The binder covered a stretch of a pentapeptide repeat-containing protein from Enterobacteriaceae, running from a short helix and the loop after it across neighboring loops lined with asparagine, cysteine and charged residues. It was a helical minibinder of 84 residues. All structures here were predicted, and every effect on binding was computed from them rather than measured.

Target sequence: MNSAELSKILDEHKVWVTSFGANGSKANLRGADLCGADLRDANLCGANLRGANLCGADLRDANLCGANLRDANLRGANLRGANLRDANLCDANLRDANLRDANLCDANLRGADLCGANLCDADLRGANLCDANLCDANLCDANLCDANLCDANLCDANLCGANLRGA

Starting binder: SVEGLSPEELRELNIKYLKQLIEAAKKGEQEELLEAMKRYAIVSPERAAGLAKRFEEVKDDPKKFKRLRHMIIDRAAIALEALQ

Structure prediction before any mutation:
């Protein structure tokens, strides 16, 4: 997908987002090749990114609230400060991703691969991390209040300062 | 009525009602949210109608209603940026 095509899709999607769906067109980026894309500050709330390749993408401060990222490849992506509230990240590959300061409140991370991910200061309140792989993840000062960690792999995870109340 | 308003007056009213919509969604009380959507309909009837339809679909499911409130907060904030 070239930069001009992506820009057009994102322009129409922004109208869809800001009109609460009344106008514009919801982004359909299912399976899209967005490897290394510059998506800083992008408005992707509610977008269809199922199975998209976002490996190494720059998603700093992007709005991904409610986005469908099921099966997406986010290996090594930079999601620092991104809003992923209510996002579907089921079975996503987040290996080595930077999620520092990200908002993952109520996100679905069931079965996600977060091995080596940086989740320092991330907000994971109410997130579903059932069956997630958090091996070697940095969860320093993360808020995991009411998160579901059933069957999660936390081998060698750093939980210093993490809030695990109700988890 | 919006019929006699300048574009600047309409923009300011839109900002006002979007802010009220965000605050009602943060509170989470259904009657207040419905009233905020009715006020927003004054300036944006098509957008407000879509929100009201979604509200009726989800109001009795606590998880879906929570997600609707989050959607309103997040998207109205983006809409406010576009107006400023």
């Amino acid at each position: 997908m070239n930069s001009a095509e992506l820009s057009k899709i994102l322009d129409e999607h922004k109208v869809w987002v800001t009109s609460f769906g009344a106008n514009g067109s919801k982004a359909n980026l299912r399976g899209a090749d967005l490897c290394g894309a510059d998506l800083r500050d992008a408005n992707l709330c509610g977008a269809n990114l199922r199975g998209a390749n976002l490996c190494g993408a720059d998603l700093r401060d992007a709005n991904l609230c409610g986005a469908n990222l099921r099966d997406a490849n986010l290996r090594g992506a930079n999601l620092r400060g991104a809003n992923l509230r209510d996002a579907n990240l089921c079975d996503a590959n987040l290996r080595d991703a930077n999620l520092r300061d990200a908002n993952l409140c109520d996100a679905n991370l069931r079965g996600a691969d977060l091995c080596g991910a940086n989740l320092c200061d991330a907000d994971l309140r109410g997130a579903n991390l059932c069956d997630a792989n958090l091996c070697d993840a940095n969860l320093c000062d993360a808020n995991l209040c009411d998160a579901n960690l059933c069957d999660a792999n936390l081998c060698d995870a750093n939980l210093c300062g993490a809030n695990l109340r109700g988890a | 009525s919006v019929e006699g308003l300048s574009p600047e007056e309409l923009r300011e009213l839109n900002i006002k009602y979007l802010k009220q919509l965000i605050e009602a969604a943060k509170k989470g009380e259904q009657e207040e949210l419905l009233e905020a959507m009715k006020r927003y309909a004054i300036v944006s009837p098509e957008r407000a109608a879509g929100l009201a339809k979604r509200f009726e679909e989800v109001k009795d499911d606590p998880k879906k209603f929570k997600r609707l409130r989050h959607m309103i907060i997040d998207r109205a904030a983006i809409a406010l940026e576009a107006l400023q």

At the outset, side chains from four binder helices gathered around the target's F20, while helix 4 also reached across to target residues R85, D86 and D106. Each mutant was compared with its parent, the best design up to that point.

## Mutant 1: A82E

A82, on binder helix 4, had no consistent contact with the target. Replacing it with glutamate was predicted to stabilize the complex. E82 lay against the target's K14 and formed a salt bridge, a charge pairing that probably explains the gain. The mutation was kept.

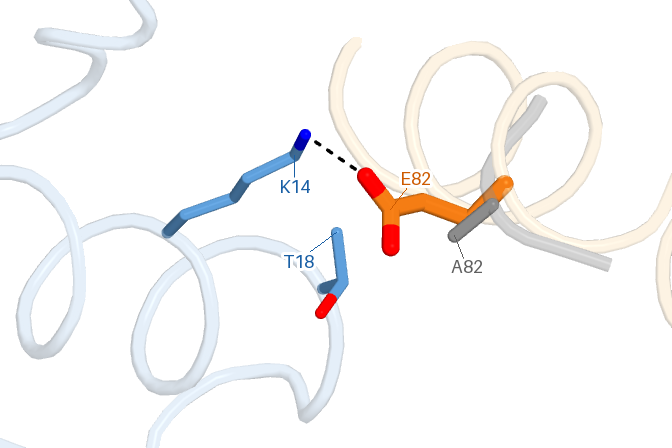
A82E beside target K14 and T18, with the old side chain in gray, the new one in orange and target residues in blue. Dashes in these pictures mark polar contacts in a single prediction; only those that persist from model to model count as bonds in the text.

## Mutant 2: R75Y

R75, also on helix 4, rested against target residues W16, V17 and F20. Tyrosine here was predicted to diminish binding, so arginine stayed. The ring kept those partners and added the target's C45 and C65. However, binder M71 lost target F20, and binder I78 shifted from target T18 to V17, suggesting that the ring fitted at its neighbors' expense.

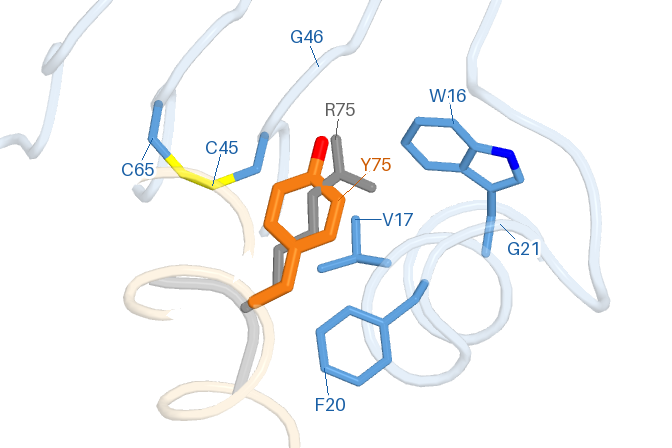
R75Y among target residues W16, V17, F20, C45 and C65.

## Mutant 3: G50V

On helix 3, G50 made no lasting contact with the target. A valine was predicted to boost binding and was carried forward. V50 met the target's A22, and binder R47 gained a hydrogen bond to the backbone of target T18. The small nonpolar side chain likely filled space that glycine had left empty.

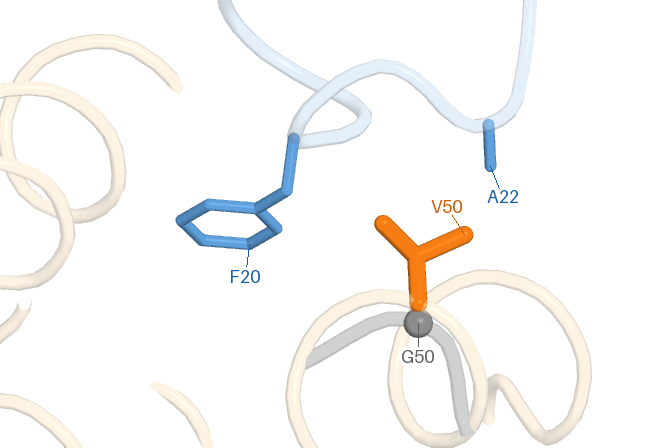
G50V with target residues F20 and A22.

## Mutant 4: I78L

I78 on helix 4 touched the target's T18 and N63. Swapping it for leucine left predicted binding about the same, and the parent was retained. L78 held N63 but let go of T18, which binder E82 picked up, perhaps offsetting the loss.

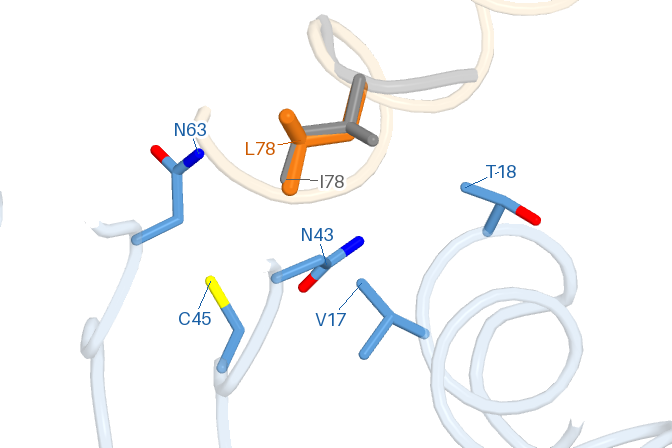
I78L near target residues T18, N43 and N63.

## Mutant 5: R75L

Leucine replaced the arginine lying across target W16, V17 and F20. This was predicted to destabilize the complex severely and was discarded. L75 kept V17 and F20 and reached target C45, but lost W16, while binder M71 and I78 also changed contacts. Leucine may have been too short to span the patch.

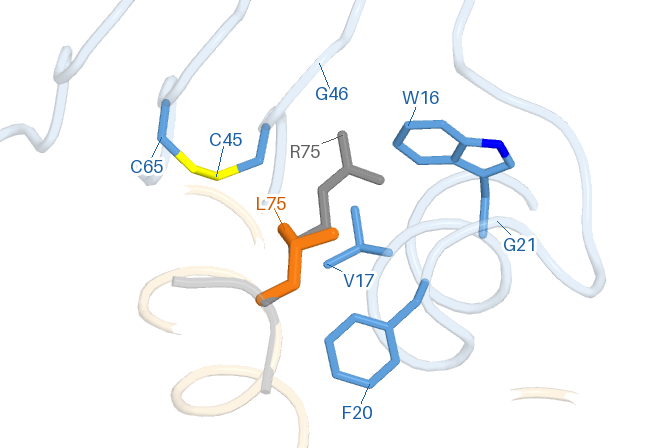
R75L with target residues W16, V17, F20 and C45.

## Mutant 6: A76W

A76 on helix 4 sat against the target's F20. Tryptophan was predicted to diminish binding greatly, so alanine remained. The new side chain could not be placed reliably, leaving its contacts unknown. A plausible reading is that a double ring could not fit where a methyl group had been.

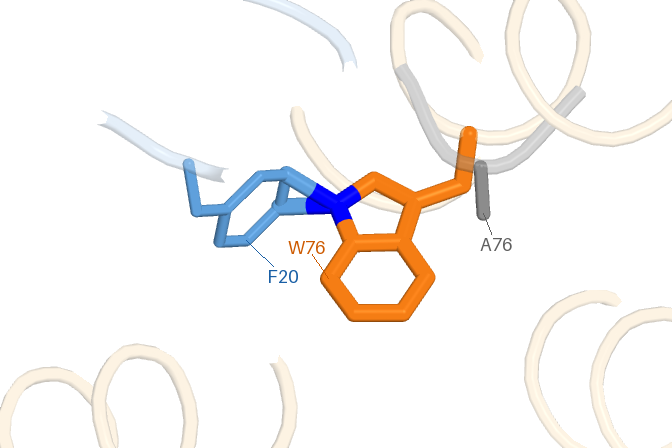
A76W next to target residue F20.

## Mutant 7: E82D

The binder's E82 leaned on target K14 and paired with its charge. Shortening it to aspartate was predicted to leave the complex about as stable, and glutamate stayed. D82 preserved the salt bridge without the packing, and binder R67 eased away from target D86. The negative charge appeared to matter more than side-chain length.

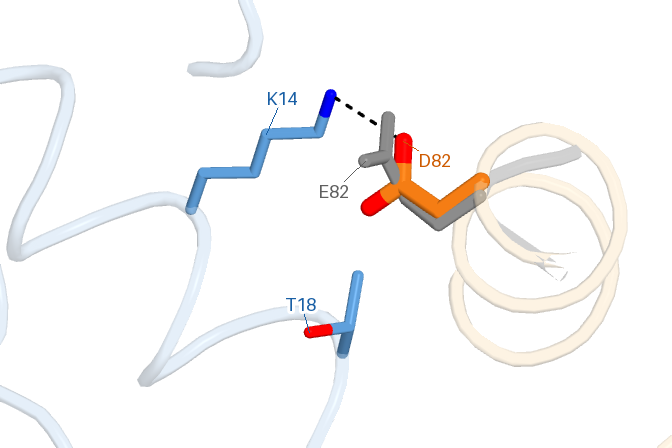
E82D with target residues K14 and T18.

## Mutant 8: R47P

R47 on helix 3 touched the target's S19 and hydrogen-bonded to the backbone of T18. Proline was predicted to stabilize the complex, making this mutant the new parent. P47 gave up the hydrogen bond but nestled against both S19 and A22. Elsewhere, binder I78 gained target N43, binder H70 lost a hydrogen bond to target R85, and binder A76 lost target F20. The compact ring's fit may have outweighed those losses.

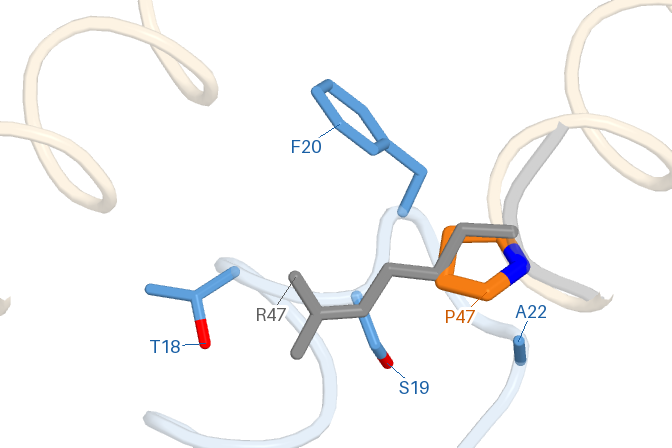
R47P alongside target residues T18, S19, F20 and A22.

## Mutant 9: D74F

D74 on helix 4 contacted the target's C65 and formed a salt bridge with R85. Phenylalanine was predicted to diminish binding sharply and was dropped. F74 still touched both residues, but a neutral ring cannot make a salt bridge, which was the likely cost. Binder H70 and I78 also lost packing against target D86 and N63, respectively.

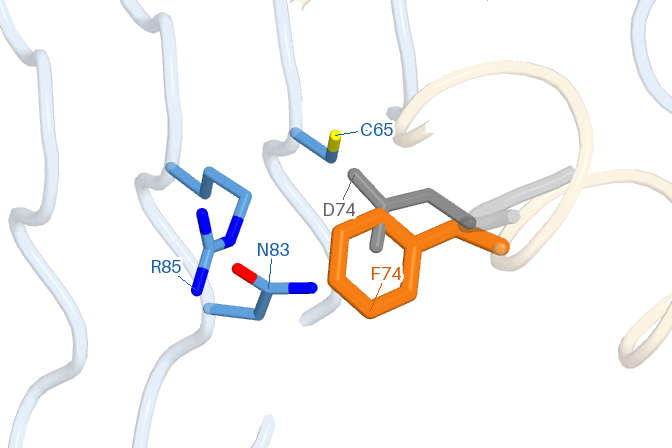
D74F facing target residues C65, N83 and R85.

## Mutant 10: I78K

In this parent, I78 lay against target N43 and N63. Introducing lysine was predicted to destabilize the complex, so isoleucine was retained. K78 touched only N63. A flexible, charged chain probably covered this uncharged spot less well than a branched, nonpolar one.

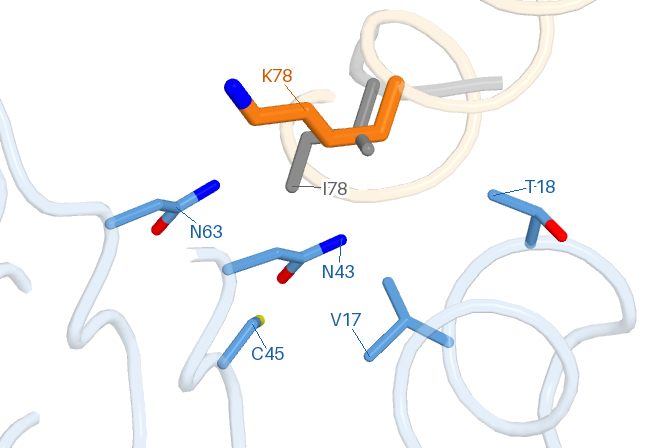
I78K near target residues T18, N43 and N63.

## Mutant 11: D74I

Isoleucine took the place of the aspartate that touched target C65 and paired with R85. The mutation was predicted to destabilize the complex greatly and was not kept. I74 contacted only C65, and although binder H70 regained its hydrogen bond to R85, it lost packing with target D86. As with phenylalanine, the missing salt bridge was the likeliest cause.

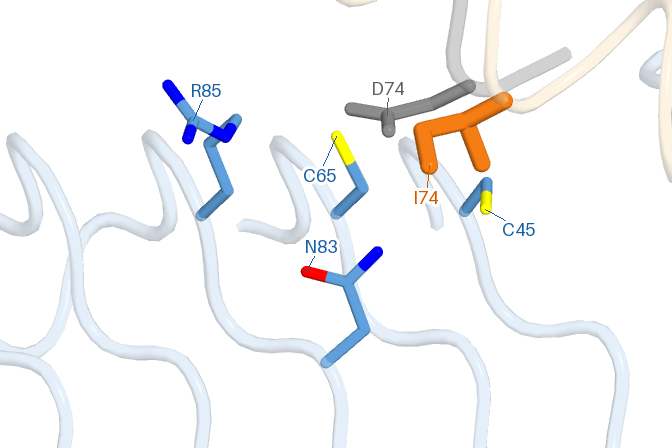
D74I with target residues C45, C65, N83 and R85.

## Mutant 12: E46R

E46 on helix 3 only grazed the target's A22 and N23. Reversing its charge with arginine made little difference to predicted binding, and the parent stood. R46 formed a hydrogen bond to N23, but at the rim of an interface such a bond may simply replace one with water.

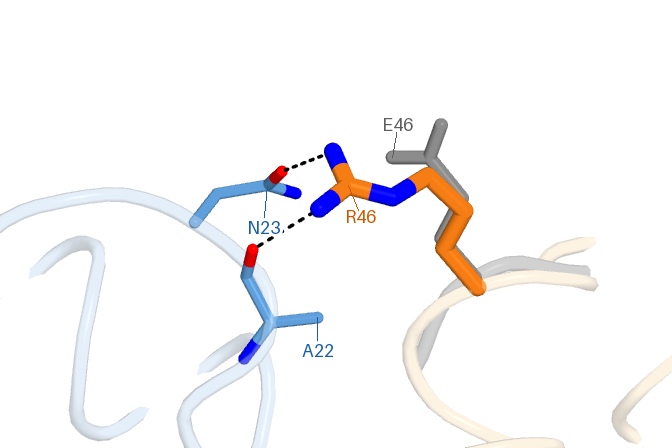
E46R beside target residues A22 and N23.

## Mutant 13: R75I

Binder R75, still against target W16, V17 and F20, was changed to isoleucine. This was predicted to diminish binding steeply, and arginine stayed. Like leucine, I75 held V17 and F20 but missed W16, strengthening the inference that this position needed to reach the tryptophan.

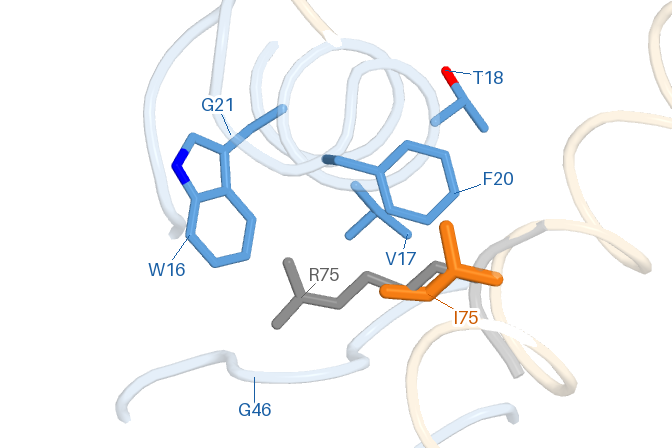
R75I among target residues W16, V17 and F20.

## Mutant 14: R75Y

Tyrosine again replaced the arginine on target W16, V17 and F20, now in a parent carrying V50 and P47. This time the complex was predicted to be about equally stable, and the mutation was not adopted. Y75 made the same contacts as before, but binder M71 kept its hold on F20 and binder A76 regained it. The cost of tyrosine seemed to depend on the surrounding residues.

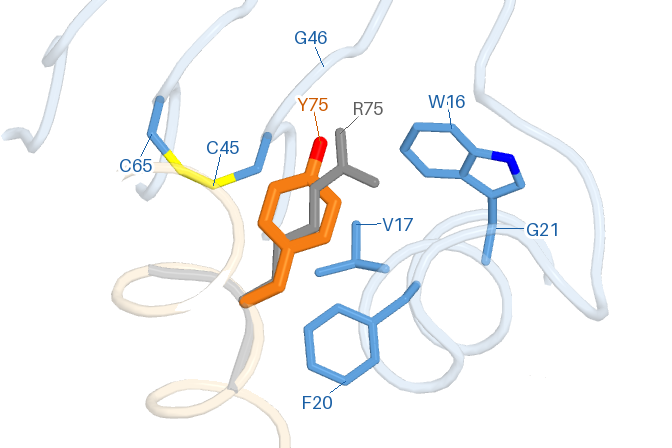
R75Y with target residues W16, V17, F20, C45 and C65.

## Mutant 15: I72F

I72 on helix 4 just brushed the target's F20. Enlarging it to phenylalanine was predicted to destabilize the complex severely, so it was set aside. Binder F72 and A76 both gained contact with F20, but binder K66 lost its salt bridge to target D106, and binder H70 came away from target D86. Added bulk may have levered helix 4 off those polar partners.

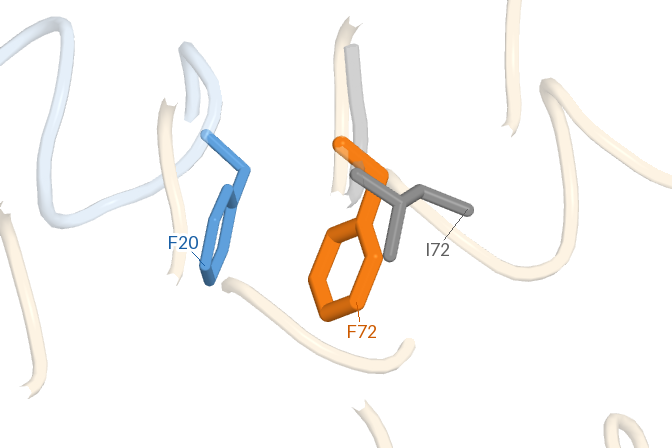
I72F next to target residue F20.

## Mutant 16: L51P

L51 on helix 3 pressed against target F20. With proline there, binding was predicted to diminish, and leucine was kept. P51 still touched F20, now joined by binder V50, but binder P47 lost target A22. Proline lacks the backbone hydrogen used to bond within a helix, so it may have distorted this one.

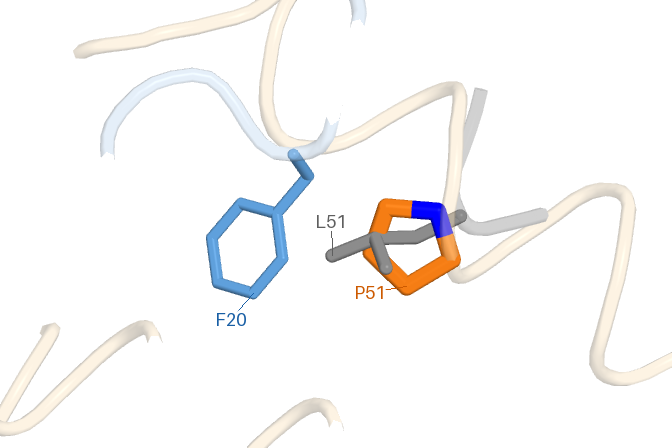
L51P beside target residue F20.

## Mutant 17: R67M

R67 on helix 4 made only glancing contact with the target's D86. Methionine was predicted neither to boost nor to diminish binding appreciably, so the parent was unchanged. M67 was similarly peripheral, suggesting that the arginine's charge had contributed little.

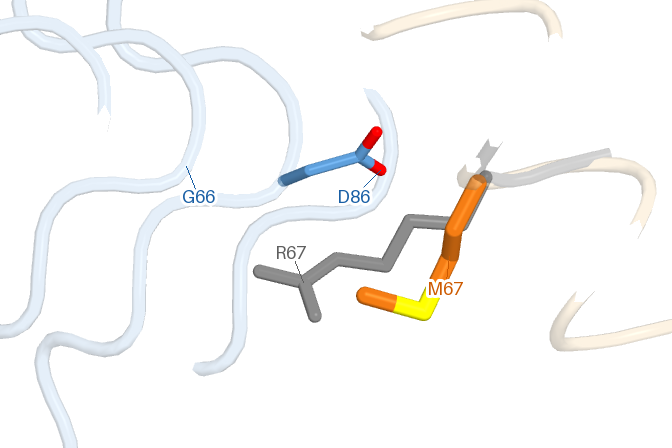
R67M near target residues G66 and D86.

## What this target wants from a binder

The best design combined A82E, G50V and R47P: SVEGLSPEELRELNIKYLKQLIEAAKKGEQEELLEAMKRYAIVSPEPAAVLAKRFEEVKDDPKKFKRLRHMIIDRAAIALEELQ

It was predicted to form a far more stable complex than the starting binder, with a confidently modelled interface.

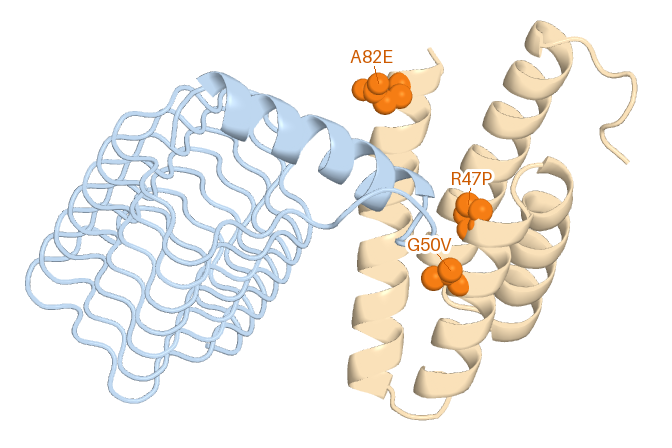
The whole final complex, with the target in pale blue, the binder in pale orange and side chains that differ from the start as orange spheres.

The predictions favored a snug, largely nonpolar pocket around the target's F20, supplied here by binder L21, Y40, L51, M71 and R75. Binder position 75 needed enough reach to meet target W16 as well. Arginine served, while tyrosine matched it in only one background. Compact side chains, proline at binder position 47 and valine at 50, suited the surface around target S19 and A22, and a branched nonpolar residue at 78 suited target N63.

The predictions also favored complementary charges along helix 4: aspartate at 74 for target R85, and either acidic residue at 82 for target K14. The links from binder H70 to target D86 and from binder K66 to target D106 appeared worth preserving too.

The binder changes they disfavored were bulky rings at 72 or 76, nonpolar residues at 74, shorter aliphatic chains at 75, lysine at 78 and proline at 51. An added contact was no guarantee of better predicted binding, particularly when it came with the loss of a salt bridge.